User: My target is a phage head-tail adaptor: MPGEITLIEQINDTETEETTIFCEVDSITQSEFEAAGQKDIKPSYKFTVWSFEYNDQTEVEYCGQRLTIYRTYQRPNEERIELYAEKRLGRR

The starting antibody Fv is: VH: QVQLVQSGAEVKKPGASVKVSCKAFGYTFTSYAIHWVRQAPGQGLEWVGWINPYKGKTNYAQKFQGRVTMTRDTSISTAYMELSRLRSDDTAVYYCARRGAGSGAKGIWGQGTMVTVSS VL: DIQMTQSPSSVSASVGDRVTIACRASESISFYLNWYQQRPGKAPQLLIYAADRLHSGVPSRFSGSGSGTDFTLTINSLQPEDFATYYCQQGESLPFTFGGGTKLEIK

Folding the sequences together gives this model.
């Protein structure tokens, strides 16, 4: 489903660099998370974005939620990259 | 107001280069991609490429690869497109545009820069 | 490259008319179709993105529909300011490509 995300780079304690980009959004189910075998990561979303618009940020805002990008995936010669993001338990 | 203001018209001879500027106002320049699109007189629109002003990453349509260079100067919120080895069929209005909502959409456009290539 | 074909290339209509413009992609672009309006001597302006979503400030008389390869732009109750050229543009794959345009003229 089409959407937008804001990629966030923390510059210092008070400043961020933010970039708003187009994405395709897919929710990740609990069974997909369990199959991945990751105990400390609770996957929430997969964002598919233009690789041109992604610059290795690790934080993203989507629908008022701050998420951490824990995995990226891009096939060779593809114009788009998949960002896997989640909100960690106990996270502020 | 959000606005893109482009440099003035240029007249060039074949084989020369042209550099068009695009100054952004009213928004955070580094937060949105800048597209370059051209329109030959009486013709439709053709995408030239885009620049991500955040780190300066670029992607060009293959037709222009090797002849176009897109850069930016974040200190003055300005994007540039340089086209080299000009030919008469490069005669067109060149637009810069800021990304809009949706995939590949161009939401805010500059006024255009006419580049005429003639001997 | 994905080829975009618009029809008709021109249309004459009167204020108050309903006008429909078609856009066809040479391969599926899902919903990633954008529509632009270009008034004479002006830059294009975004009307619709993602096939059917109105850009901010666009009057509700504009609507879009379609998916896959076949898309339409509809203008209900045509106004004097709507006489312009309309372009579709696919956002599915690079390079981004435009239709040839549809010129809407006053009858």

How does it sit?

Reply: All structures and outcomes here are computed, not measured, and real binding may differ. Numbering is sequential along each chain; HC and LC mark the antibody's heavy and light chains.

HC A33, HC W50, LC L94 and LC F96 cover the target's aromatic pair, W50 and F52. The first HC loop meets the target strand from E17 to T20, while LC Y32 rests on target F22 and E24.

User: Should HC S to H at position 31, with HC Y to T at position 54, go into affinity maturation?

Reply: HC S31 hydrogen-bonds to the target backbone at E18 and T20; HC Y54 touches target E9, E17 and N55. The pair is predicted to boost binding and becomes the incumbent. Histidine hydrogen-bonds to target E17 and T19, and threonine to target N55. Both plausibly suit this polar surface, but neither earns separate credit.

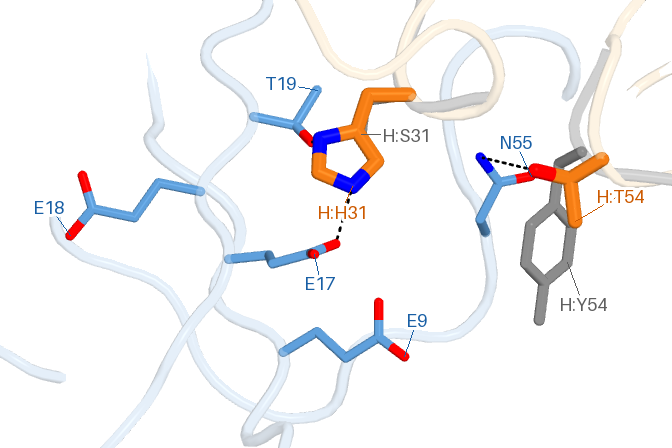
HC S to H at 31 and Y to T at 54, overlaid on the new pose, with old side chains gray, new ones orange and target E9, E17, E18, T19 and N55 blue. Each close-up shows one of several predicted models, with close polar atoms joined by dashes; some don't hold up in repeat predictions, and the text doesn't count them.

User: Characterise HC R to K at position 99.

Reply: In the incumbent, HC R99 forms a salt bridge with target E53. The swap is unfavourable: predicted binding suffers. Lysine turns to target E4 and I21, and HC H31 loses hydrogen bonds. Charge alone apparently cannot replace arginine's reach.

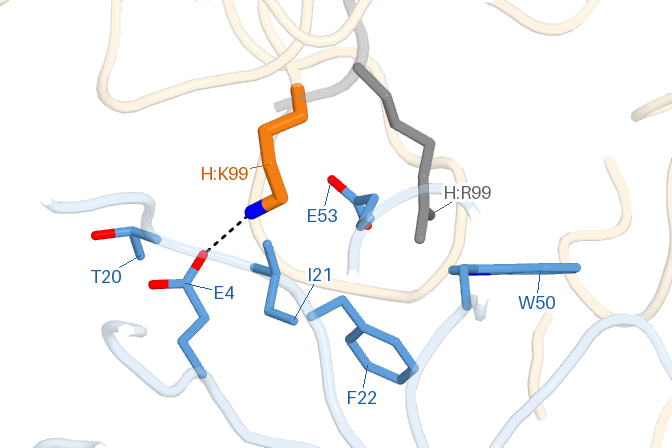
HC R to K at 99, with target E4, I21 and E53.

User: Which way does affinity move with HC Y to A at position 32 and LC S to T at position 93?

Reply: HC Y32 lies against target T19; LC S93 grazes target W50. Predicted affinity drops. Neither replacement holds a steady contact. Losing the ring's packing may matter, though this step doesn't isolate it.

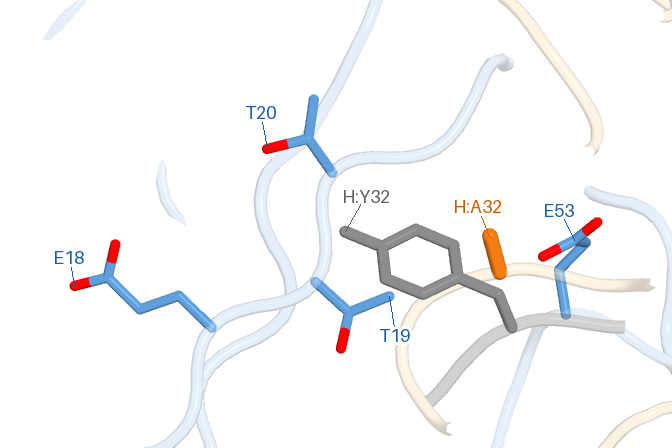
HC Y to A at 32, with target E18, T19 and T20.

User: I need something at least as good as the incumbent. Does HC K to V at position 57 qualify?

Reply: HC K57 leans on target F52. The variant is predicted to fall far short. Valine still touches that ring, while contacts with target T19 and M1 are lost elsewhere. Local packing doesn't explain so large a drop.

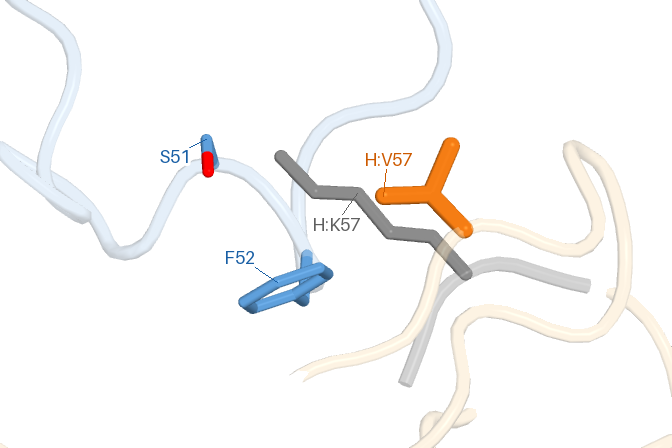
HC K to V at 57, with target S51 and F52.

User: Would HC Y to W at position 32, plus LC R to F at position 53, tighten or loosen the grip?

Reply: HC Y32 touches target T19; LC R53 hydrogen-bonds to target P2's backbone. The modelled grip loosens greatly. Tryptophan shifts to target T20, and phenylalanine touches target P2 but cannot donate that bond. Either could be responsible.

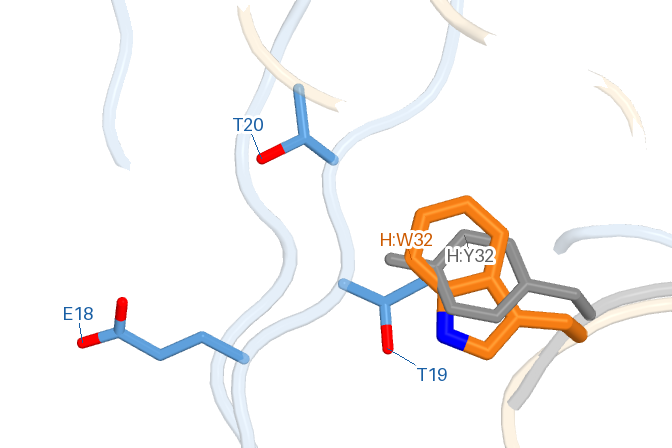
HC Y to W at 32, with target T19 and T20.

User: Does HC K to F at position 106 make a weaker or stronger partner?

Reply: HC K106 has no lasting target contact. The variant is predicted to be stronger and becomes the incumbent. Phenylalanine makes no steady contact either, but HC A33, H35 and R99 settle onto target F52 as HC N52 and K57 lose their packing there. The effect seems indirect, perhaps through loop shape.

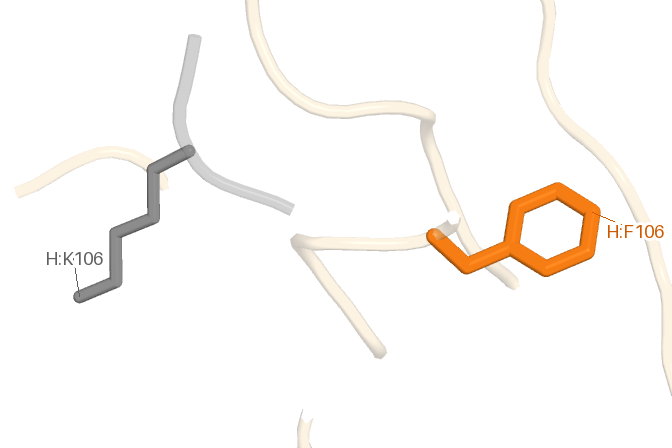
HC K to F at 106, overlaid on the new pose, with no target residue near enough to draw.

User: Should LC R to K at position 53 go forward?

Reply: LC R53 rests on target P2 and bonds to its backbone. No, the swap is expected to undermine binding badly. Lysine keeps neither contact, suggesting that arginine's longer, flat-ended side chain is needed.

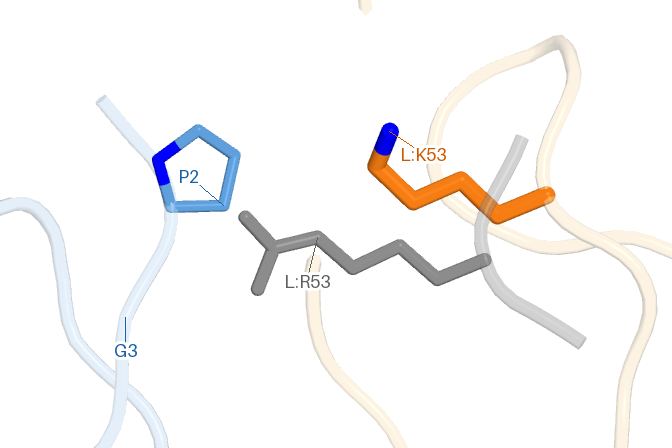
LC R to K at 53, with target P2 and G3.

User: What is the effect of LC F to N at position 96?

Reply: LC F96 sits against target W50 and F52. The predicted effect is very unfavourable. No reliable pose emerges, so new contacts are unknown; a small polar side chain probably cannot cover those rings.

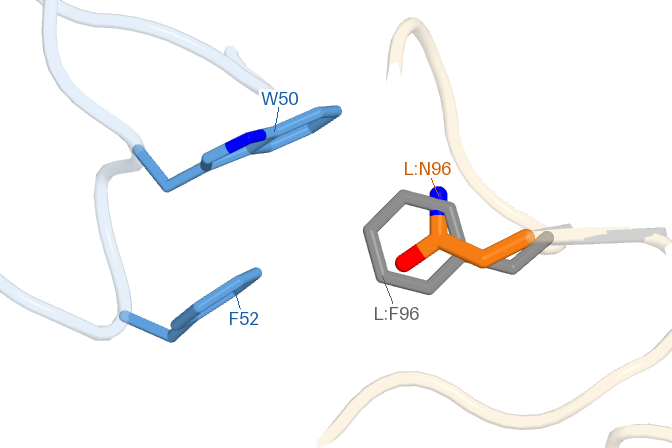
LC F to N at 96, laid onto the earlier pose beside target W50 and F52.

User: Where does HC T to R at position 30 shift affinity?

Reply: HC T30 only brushes target N55. Predicted affinity is about unchanged, so the incumbent stays. Arginine forms salt bridges with target E9 and E17, but the cost of shedding water may offset them.

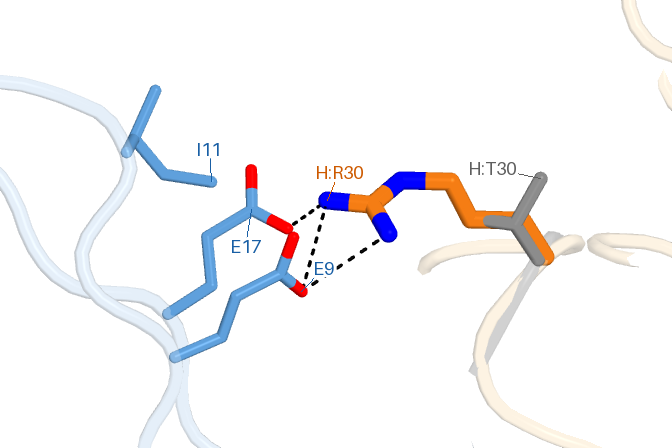
HC T to R at 30, with target E9 and E17.

User: Does HC A to I at position 33 at least match the incumbent?

Reply: HC A33 nestles against target F52. The prediction falls far short, with no dependable pose. Branched isoleucine probably overfills a space suited to a methyl group.

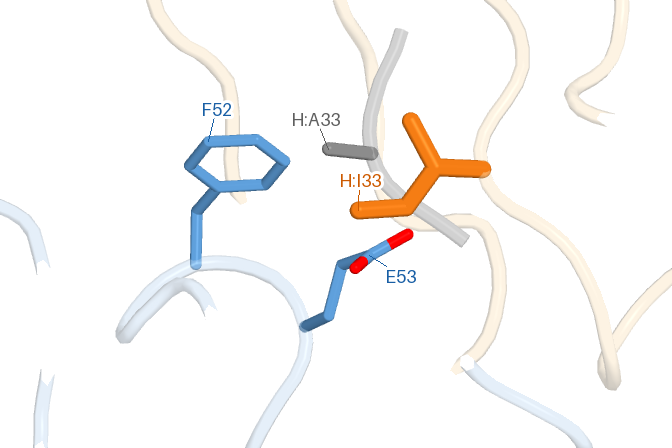
HC A to I at 33, with target F52 and E53.

User: Would LC L to H at position 94 and LC F to Y at position 96 tighten or loosen the hold?

Reply: LC L94 touches target W50 and E79; LC F96 touches target W50 and F52. The computed hold loosens sharply, and the pose is uncertain. Added polarity may disrupt this hydrophobic patch, though the swaps can't be separated.

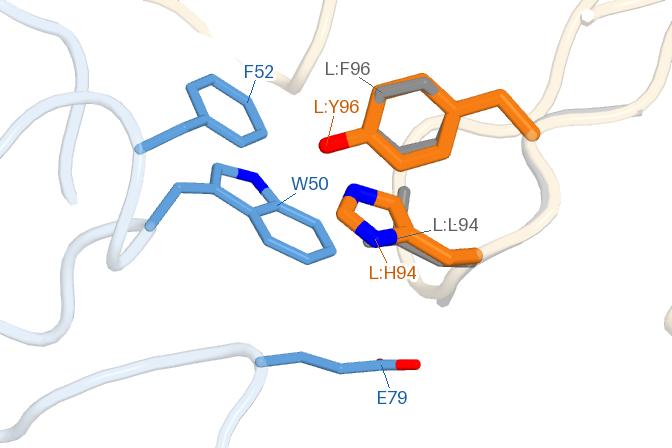
LC L to H at 94 and F to Y at 96, laid onto the earlier pose beside target W50, F52 and E79.

User: Is the variant with LC R to T at position 53 weaker or stronger?

Reply: LC R53 still holds target P2. The variant is predicted to be much weaker. Threonine loses that contact, as lysine did, again suggesting that arginine's reach and shape matter.

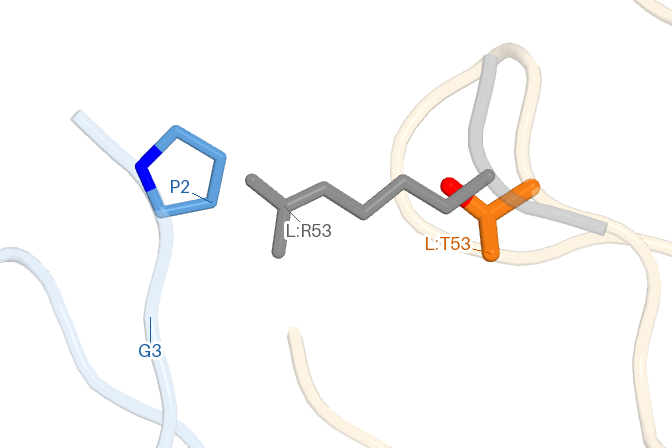
LC R to T at 53, with target P2 and G3.

User: Should HC T to K at position 30 and HC S to P at position 103 enter maturation?

Reply: HC T30 skims target N55, and HC S103 target F22. No, predicted binding falls steeply. Lysine pairs with target E17 and proline meets target F22, but HC H31 and Y32 lose bonds to the target backbone. Arginine was tolerated at position 30, so proline's rigidity is a suspect, though unproven.

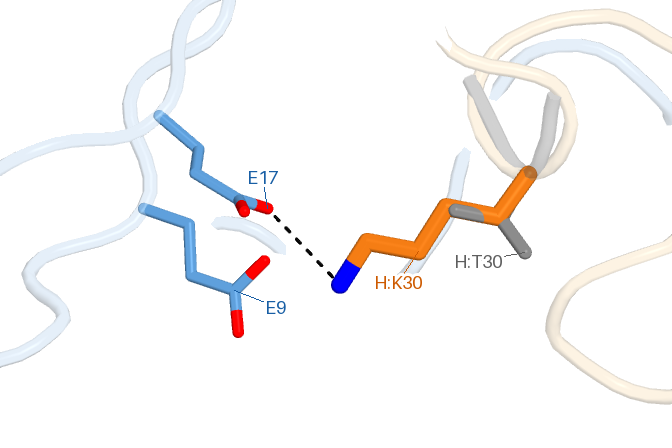
HC T to K at 30, with target E9 and E17.

User: Characterise LC G to E at position 91.

Reply: LC G91 hardly reaches target W50. This step is favourable: predicted binding improves, giving a new incumbent. Glutamate hydrogen-bonds to target W50, and its backbone to target R80, which loses its bond with LC Y32. The carboxylate probably supplies an acceptor for the tryptophan's ring NH.

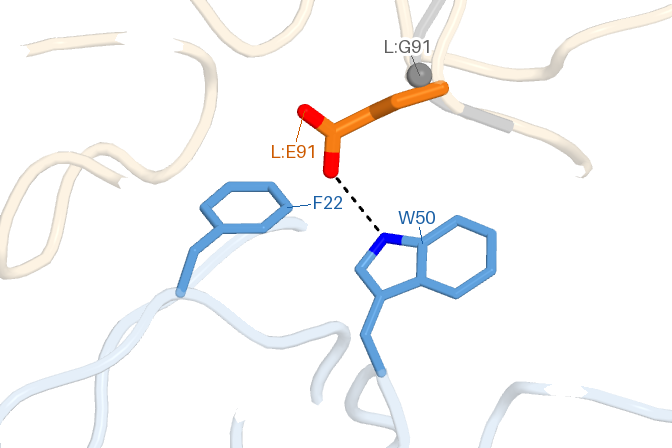
LC G to E at 91, with target F22 and W50.

User: Which direction does affinity take with HC H to Y at position 35?

Reply: HC H35 touches target F52. Expected affinity goes down. Tyrosine only grazes target E53, and HC R99 and LC F96 lose their packing on target F52. The larger ring may crowd that pocket.

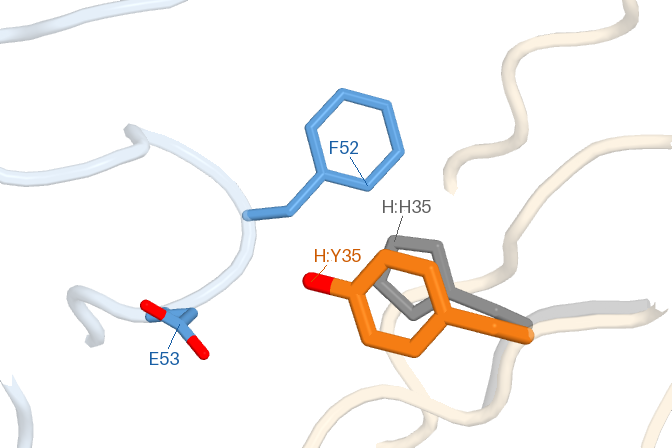
HC H to Y at 35, with target F52 and E53.

User: Does HC N to Q at position 59, with LC E to L at position 91, clear the incumbent's bar?

Reply: HC N59 hydrogen-bonds to target E79, and LC E91 to target W50 and R80. The pair is predicted to miss widely. Glutamine scarcely meets target E79, and leucine keeps only the backbone bond to target R80. Either lost bond could contribute.

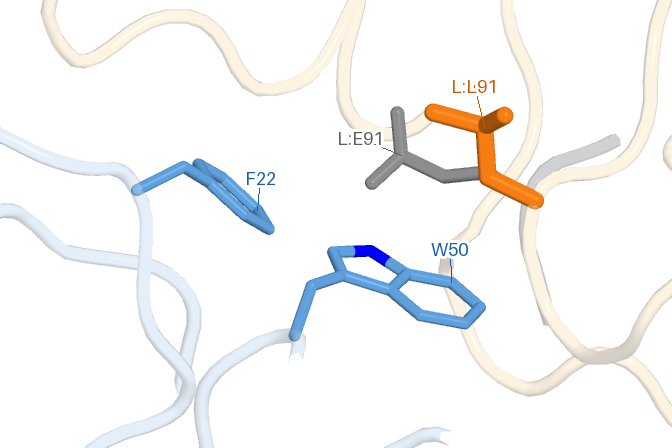
LC E to L at 91, with target F22 and W50.

User: Would HC G to L at position 102 tighten or loosen the grip?

Reply: HC G102 shares a backbone hydrogen bond with target T20. The modelled grip loosens. Leucine meets target E4 instead, HC A101 bonds to target F22's backbone, and LC F31 loses packing. The bulk seems to displace the loop.

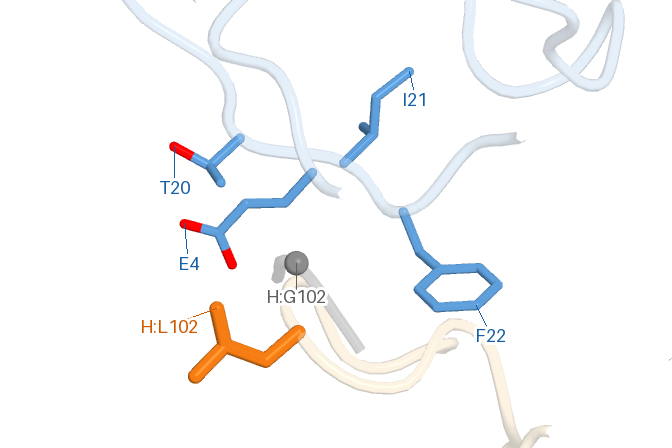
HC G to L at 102, with target E4, T20 and F22.

User: Which design comes out best?

Reply: The one carrying HC H31, T54 and F106 with LC E91. It is predicted to bind far better than the start, with a confidently modelled interface: VH: QVQLVQSGAEVKKPGASVKVSCKAFGYTFTHYAIHWVRQAPGQGLEWVGWINPTKGKTNYAQKFQGRVTMTRDTSISTAYMELSRLRSDDTAVYYCARRGAGSGAFGIWGQGTMVTVSS VL: DIQMTQSPSSVSASVGDRVTIACRASESISFYLNWYQQRPGKAPQLLIYAADRLHSGVPSRFSGSGSGTDFTLTINSLQPEDFATYYCQQEESLPFTFGGGTKLEIK

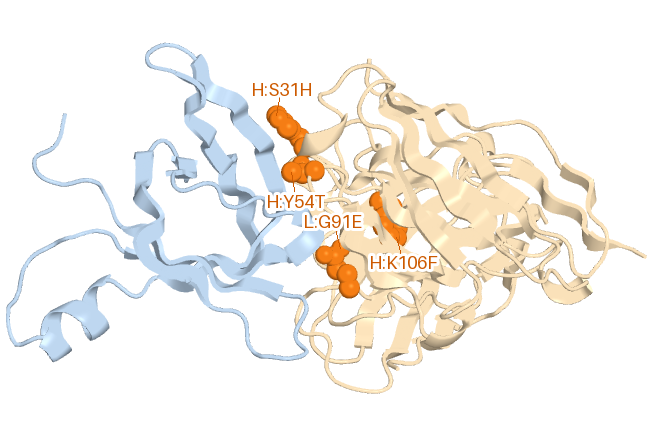
The final complex, with the target pale blue, the binder pale orange and side chains that differ from the start as orange spheres.

User: What does this target want from a binder?

Reply: The predictions favour a snug enclosure of target W50 and F52: hydrophobic LC L94 and F96, small HC A33, and histidine rather than tyrosine at HC 35. Around it, they favour well-placed polar partners: an acceptor at LC 91 for target W50, and arginines at HC 99 and LC 53 for target E53 and P2. HC H31, Y32 and G102 line the target strand, while HC T54 and N59 meet target N55 and E79, though of these only the glycine was varied alone. HC K57 and F106 are also preferred, for less clear reasons.

They argue against crowding the aromatic pocket, making its hydrophobic lining polar, adding bulk at HC 102, or treating lysine as interchangeable with arginine. Extra salt bridges from HC 30 bring no predicted gain.